# A minibinder against a bacterial DUF4157 protein

The target was a bacterial protein containing a DUF4157 domain. Its site spanned helices, short pieces of strand and several loops, mixing nonpolar side chains with charged groups and exposed backbone.

Target sequence: MTGAVPAALVASLLSVVHGYTGYPVPIDPPAVVLLPHAQLEAMACTHPCAVMGFAEPDGTIALDDTLRIGVDPAETSILVHELTHFLQRAAAHGAAATDCAAWLEREREAYDVQYRWLRDTAPNMREFSIRLARLGTHPMIPPCRPGQAAPADAPGIAPG

The starting design was a 78-residue minibinder with three helices: DDDDERRERANIPAAIRLLKRRLTFYLERARDDGDEEAARVLRSILRQAREAAREAFESGEIDEETYEEVRRILAAYE

In silico complex, binder last:
Amino acid sequence: MTGAVPAALVASLLSVVHGYTGYPVPIDPPAVVLLPHAQLEAMACTHPCAVMGFAEPDGTIALDDTLRIGVDPAETSILVHELTHFLQRAAAHGAAATDCAAWLEREREAYDVQYRWLRDTAPNMREFSIRLARLGTHPMIPPCRPGQAAPADAPGIAPG
Amino acid sequence: DDDDERRERANIPAAIRLLKRRLTFYLERARDDGDEEAARVLRSILRQAREAAREAFESGEIDEETYEEVRRILAAYE
């Protein structure tokens, strides 16, 4: 299924990410589109991968079209993660991470924002829900070590 | 009331839905492609999910019905 996420929801979530991080919100918010997994995979990975979202160079955010954005907090938190990347990139004037350490810090921050938002939004069974979301999204093994180059693959939720 | 219960169940099923999606990805690679690395990742995720559920139940964060439902769901991927 293809479609777009309502601009009002995107603006609301950007305001939350701003509040958590202090990053300014650009005048032009990102378009957020929903794409079939195969299309997302082809755009984001050089091999089969479990990607659920990523930010395109033009600032568009693409998410897996099976995600129920705005309905389910755990699934919506994936958009929160990508919006954090959007603001990180804008704060760096479009610059990609220069090395693995910088890349890992951007990911650490994006996951921190994602889980803070989820914790604030899902009051019942908060810690268990967050642990399940982590197991469904957080990398099991870092793709690189500090001191190495940044990963070539586009970052996304649940890299393989 | 019923809406609150559905919302609570929706949070758990939704979080488990992301996990199931990842488990399905690795299960298919392990079974269909003979990918030993995917099989190791699958087993690691399942172990951690079972531990998380057990700890949540033992601490009282989730009730026995929820705990047993999560265990049933995870067993499909073993």

All structures and effects reported here came from a structural model and remain plausible predictions, untested by experiment. Each mutant was made from, and compared with, the working design, meaning the best one found up to that point.

## Helix 2 and the far end of helix 1

The replacement E55→M, in the binder's helix 2, was predicted to diminish binding sharply. E55 had formed a salt bridge with target R131, whereas methionine only grazed that arginine. Methionine offers similar reach without the negative charge, so the missing charge pair was the likely cause. The starting sequence remained the working design.

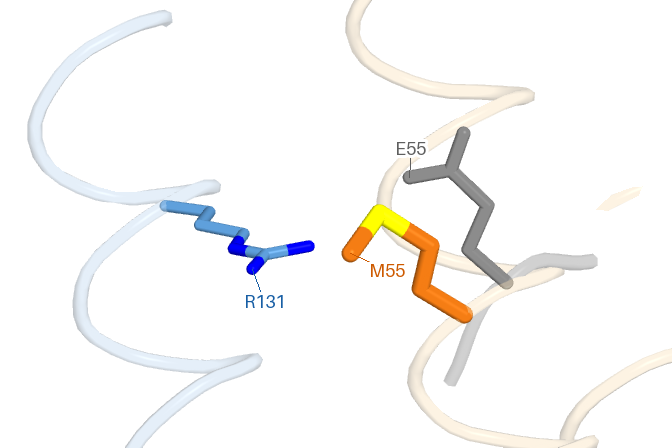
Binder E55→M beside target R131, with the old side chain in gray, the new one in orange and target residues in blue. Here and below, any dashes link polar atoms that lie close in one sampled model; the discussion ignores those that don't recur across predictions.

For F25→L, in binder helix 1, the predicted effect was strongly negative. The phenyl ring had rested against target loop residues P48, C49 and A50; of these, leucine kept only A50, while reaching target H37. Helix 2 picked up contacts, but binder L18 left target M52, and binder R22 lost its hydrogen bonds to the target backbone. A broad, flat ring probably covered this loop better than a smaller, branched side chain could.

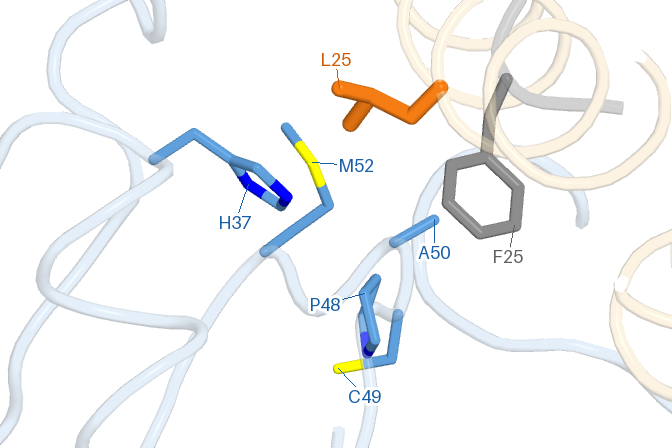
Binder F25→L with target H37, P48, C49, A50 and M52.

Predicted affinity decreased when V41→F and E55→N were made together in binder helix 2. Position 41 shifted from target M140 to I141, and the short, neutral N55 had no lasting contact in place of the salt bridge to target R131. Binder A52 and I16 also lost their packing. The result again fitted a preference for an acid at position 55, although the larger ring at 41 could have shared responsibility.

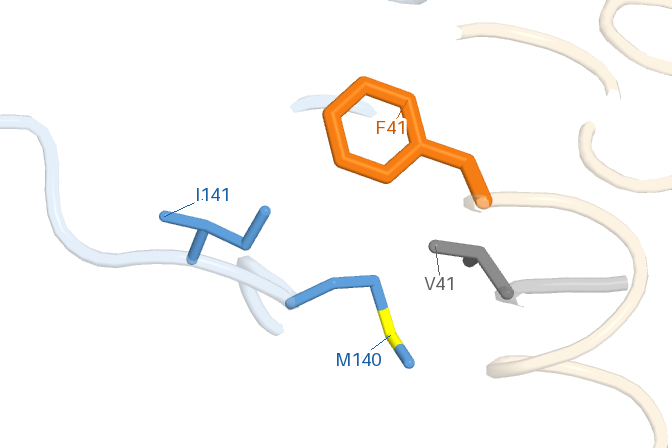
Binder V41→F with target M140 and I141.

A52→D, also in binder helix 2, left predicted affinity about where it was. Aspartate preserved the alanine's contacts with target F128 and R131 and added a salt bridge to the arginine. The cost of stripping water from a carboxylate beside a phenyl ring may have cancelled the benefit of that pairing. The working design kept alanine.

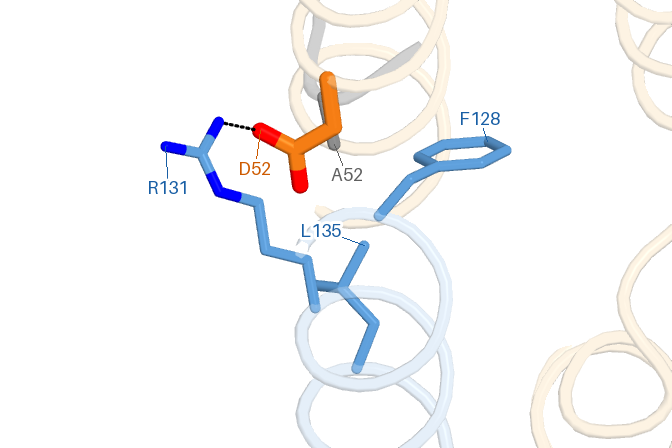
Binder A52→D with target F128, R131 and L135.

## Around target L135 and M140

A mutant combining R22→Q in helix 1 with Q48→W in helix 2 was predicted to destabilize the complex severely. Binder R22 had donated hydrogen bonds to the backbone of target L135 and H138; glutamine bonded to the backbone of target A50 instead. Tryptophan extended the contact at position 48 from target L135 to R131 and M140 as well, while binder A52 and I45 lost their respective contacts with those added partners. Either the loss of arginine's bonds or crowding by the indole could have accounted for the decline.

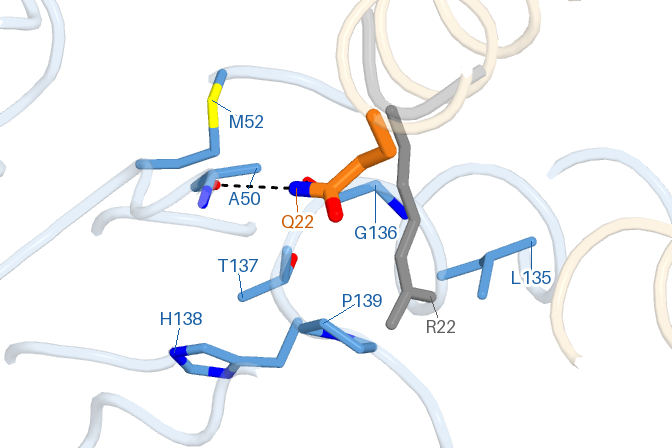
Binder R22→Q with target A50, M52 and the stretch from L135 to P139.

I45→F, in binder helix 2, was expected to hurt a great deal. Both side chains lay against target M140, so the local contact did not explain the result. Farther away, binder E8, N11 and I12 gained contacts, while binder A15 parted from target L132 and binder A52 from target R131. This redistribution suggested that the ring could be accommodated only by shifting the binder.

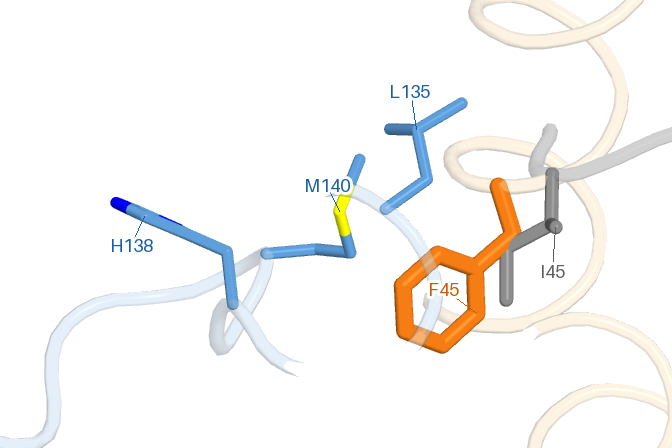
Binder I45→F with target L135, H138 and M140.

With L19→F in binder helix 1, predicted affinity decreased steeply. Phenylalanine met target L135 and G136 just as leucine had, but its neighbours suffered. Binder R17 and R22 lost hydrogen bonds to the backbone of target T66 and L135, respectively, and binder L18 lost contact with target M52. The added bulk may have wedged helix 1 out of its seat. The working design was still the starting sequence.

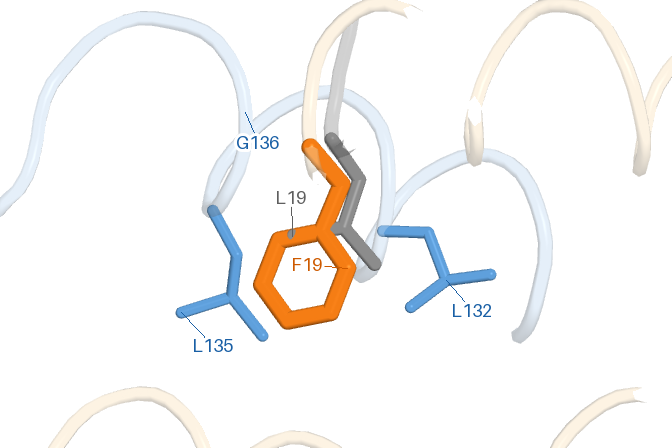
Binder L19→F with target L132, L135 and G136.

## The binder's loops and the near end of helix 1

The replacement E61→A, in the loop after binder helix 2, was predicted to diminish binding. Glutamate had lain along target M125, E127 and F128 and hydrogen-bonded to the backbone of E127 and F128. Those residues begin a target helix, where exposed amide groups suit a carboxylate. Alanine made no persistent contact, and new interactions from binder E8 to target R126 and S129 apparently did not compensate.

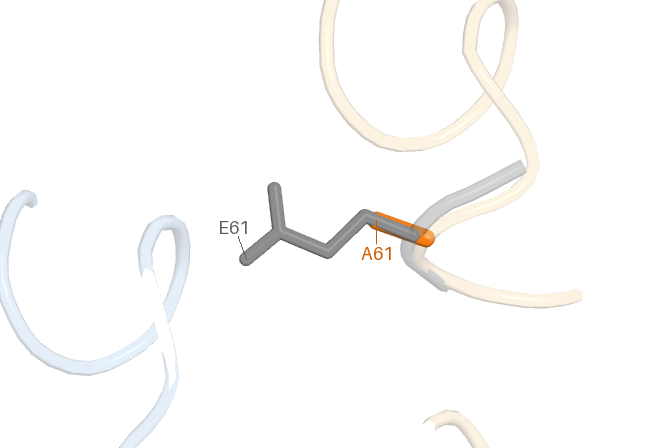
Binder E61→A, with the old binder laid onto the new pose and no target residue near enough to draw.

The pair I12→F, in the loop before binder helix 1, and R17→Q, within that helix, had a negative predicted effect. F12 reached target F128 and L132, where isoleucine had made no regular contact. Glutamine, however, gave up the arginine's salt bridge to target E75 and its hydrogen bond to the backbone of target T66. These losses plausibly outweighed both the added packing and relief from the nearby positive charge of target R68, but neither replacement was tested alone.

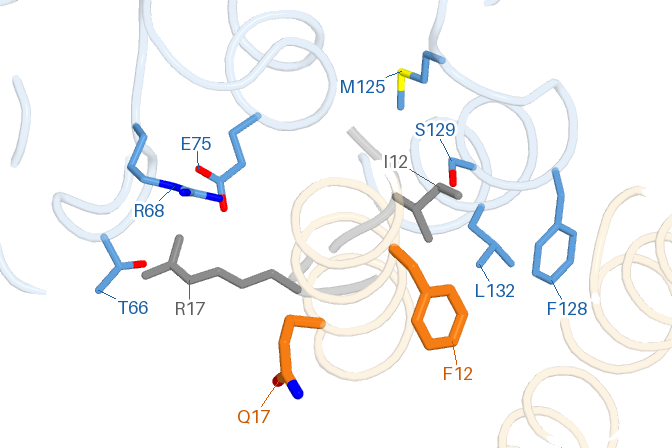
Binder R17→Q and I12→F with target residues including T66, R68, E75, F128 and L132.

A14→G, near the start of binder helix 1, was predicted to boost binding. Alanine had simply touched target D72, whereas glycine formed a hydrogen bond to it through its own backbone. Binder V41 also gained contact with target I141. Glycine usually costs a helix some stability, but removing the methyl group here may have let the aspartate approach the main chain. This mutant became the working design.

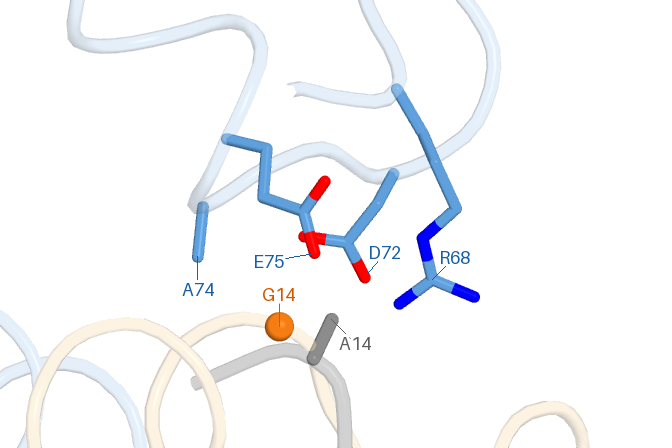
Binder A14→G with target R68, D72, A74 and E75.

On that background, the predicted effect of R9→E in the loop before binder helix 1 was neutral. Neither side chain engaged the target consistently, which probably explained why even a charge reversal mattered so little. The replacement was not carried forward.

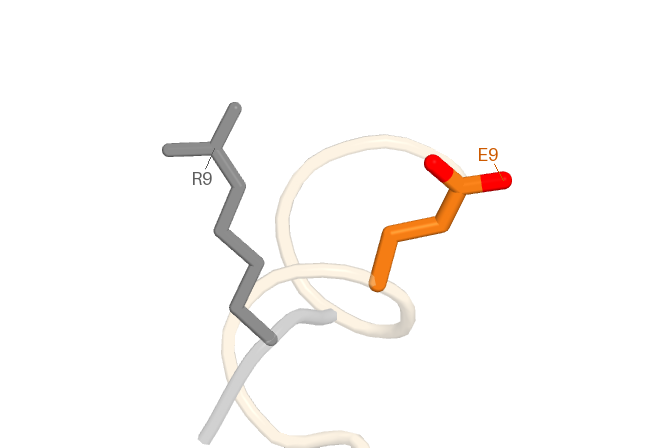
Binder R9→E, with no target residue close enough to be shown.

A large decrease in predicted affinity followed L18→D in binder helix 1. Leucine had nestled among target M52, A74, E75 and I78, a mostly nonpolar patch. Aspartate retained only E75, placing one negative charge beside another, and the hydrogen bonds from binder G14 to target D72 and from binder R21 to target T66 disappeared. Lost hydrophobic packing and charge repulsion likely acted together.

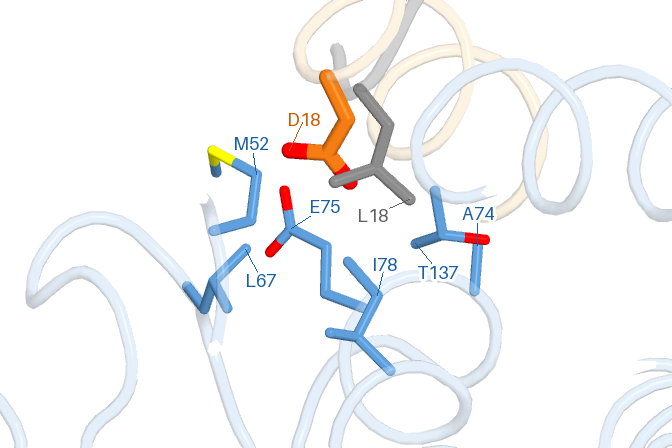
Binder L18→D with target M52, L67, A74, E75, I78 and T137.

Together, L19→I in binder helix 1 and E61→M in the loop after helix 2 were predicted to destabilize the complex. Isoleucine stayed against target L135 but exchanged G136 for L132. Methionine still touched target E127 and F128, without the glutamate's hydrogen bonds to their backbone. As with alanine at position 61, the absence of a good acceptor was a reasonable explanation, though the altered branching at 19 may also have contributed.

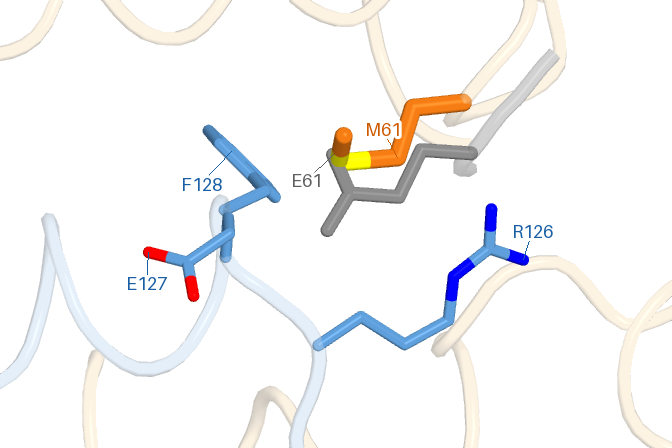
Binder E61→M with target R126, E127 and F128.

## The helix 1 arginines and the target's C-terminal region

The double mutant R17→A and R22→N, both in binder helix 1, was expected to hurt. Alanine only brushed target E75, with which arginine had formed a salt bridge. In the working design, R22 hydrogen-bonded to the backbone of target L135, T137 and H138; asparagine kept just the bond to L135. Arginine's length and spread of donor groups seemed useful at both positions, although their separate contributions could not be resolved.

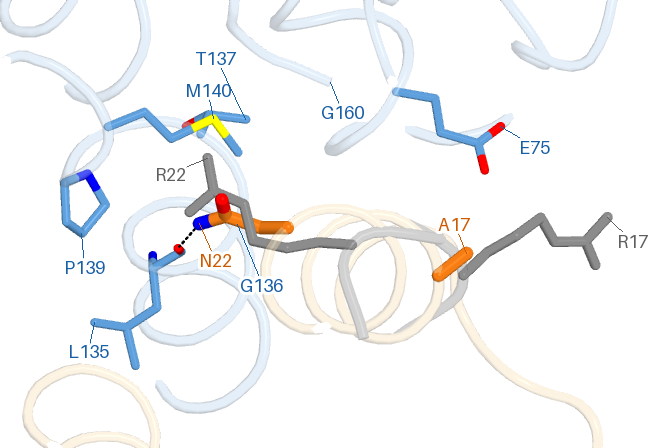
Binder R22→N and R17→A with target residues including E75, L135, G136 and T137.

Predicted affinity increased with I16→L and Y26→H, toward opposite ends of binder helix 1. Leucine sat against target L132 as isoleucine had, and histidine, like tyrosine, only skimmed target P159 and G160. The new contacts arose elsewhere: binder R17 packed against target E75, and binder R22 reached target P159 and hydrogen-bonded to the backbone of G160. Leucine's greater helix propensity or the smaller ring at 26 might have helped the arginines settle, but neither could be credited alone. Both replacements joined G14 in the working design.

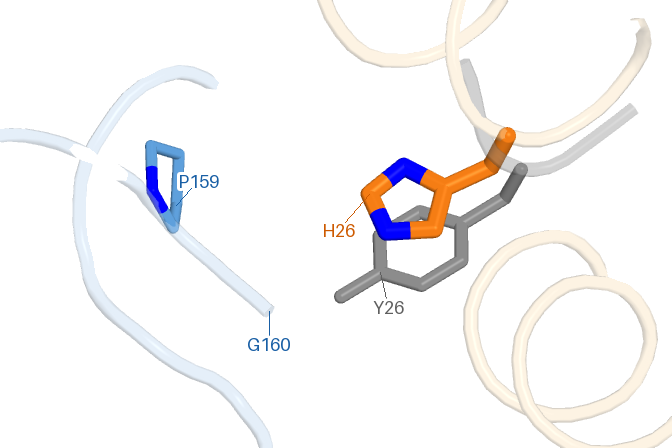
Binder Y26→H with target P159 and G160.

Combining E8→I in the binder's N-terminal loop with Q48→R in helix 2 was expected neither to help nor to hurt appreciably. Position 8 lacked a lasting target contact before and after. Arginine maintained the glutamine's contact with target L135 and also reached M140, presumably through its long aliphatic stem, without evident benefit. Neither replacement was kept.

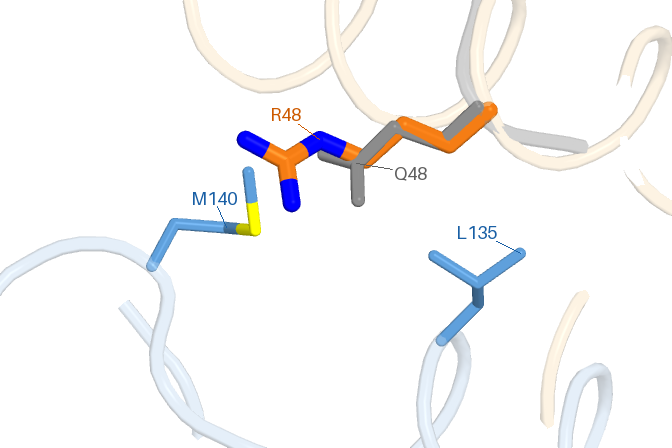
Binder Q48→R with target L135 and M140.

## The interface as a whole

The best design overall carried A14→G, I16→L and Y26→H. It was predicted to bind better than the starting design, and its interface was modelled with confidence.

Final sequence: DDDDERRERANIPGALRLLKRRLTFHLERARDDGDEEAARVLRSILRQAREAAREAFESGEIDEETYEEVRRILAAYE

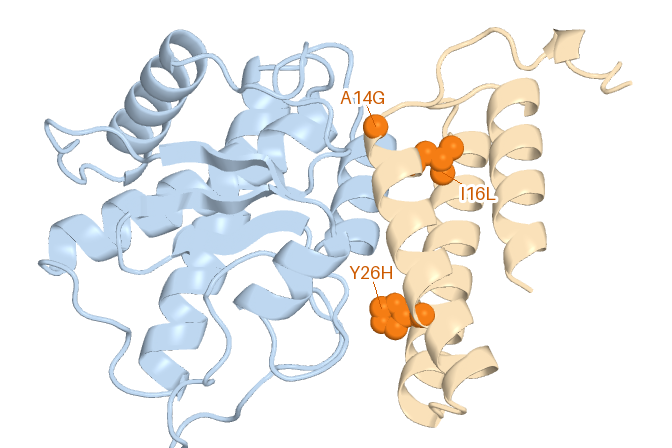
The whole final complex, with the target in pale blue, the binder in pale orange and side chains that differ from the start as orange spheres.

The predictions favored a binder whose helix 1 combined closely fitted nonpolar residues with long polar ones. That meant leucine at 18 for the patch around target M52 and A74, leucine at 19 against target L135 and G136, and phenylalanine at 25 over the target's P48 to A50 loop. Arginine at 17 paired with target E75, and arginine at 22 bonded to the target backbone around L135 and H138, though both were replaced only in double mutants. Binder R21 formed a salt bridge with target D64 but was never varied. Glycine was preferred at 14, beside target D72, and leucine at 16 with histidine at 26 was favored as a pair.

Beyond helix 1, the predictions favored glutamate at binder position 55, opposite target R131, and at 61, where it met the backbone of target E127 and F128. Small or aliphatic binder residues at 52, 53, 56, 62 and 70 surrounded target F128, with aspartate tolerated at 52, while binder V41 and I45 covered target M140.

The changes to avoid, by these predictions, were phenylalanine at binder position 19 or 45, an acid at 18, leucine in place of the ring at 25, and loss of the carboxylate at 55 or 61. Shortening the arginines at 17 and 22 also looked risky. Contacts gained in one place generally did not improve predicted binding when existing salt bridges or backbone hydrogen bonds were lost in another.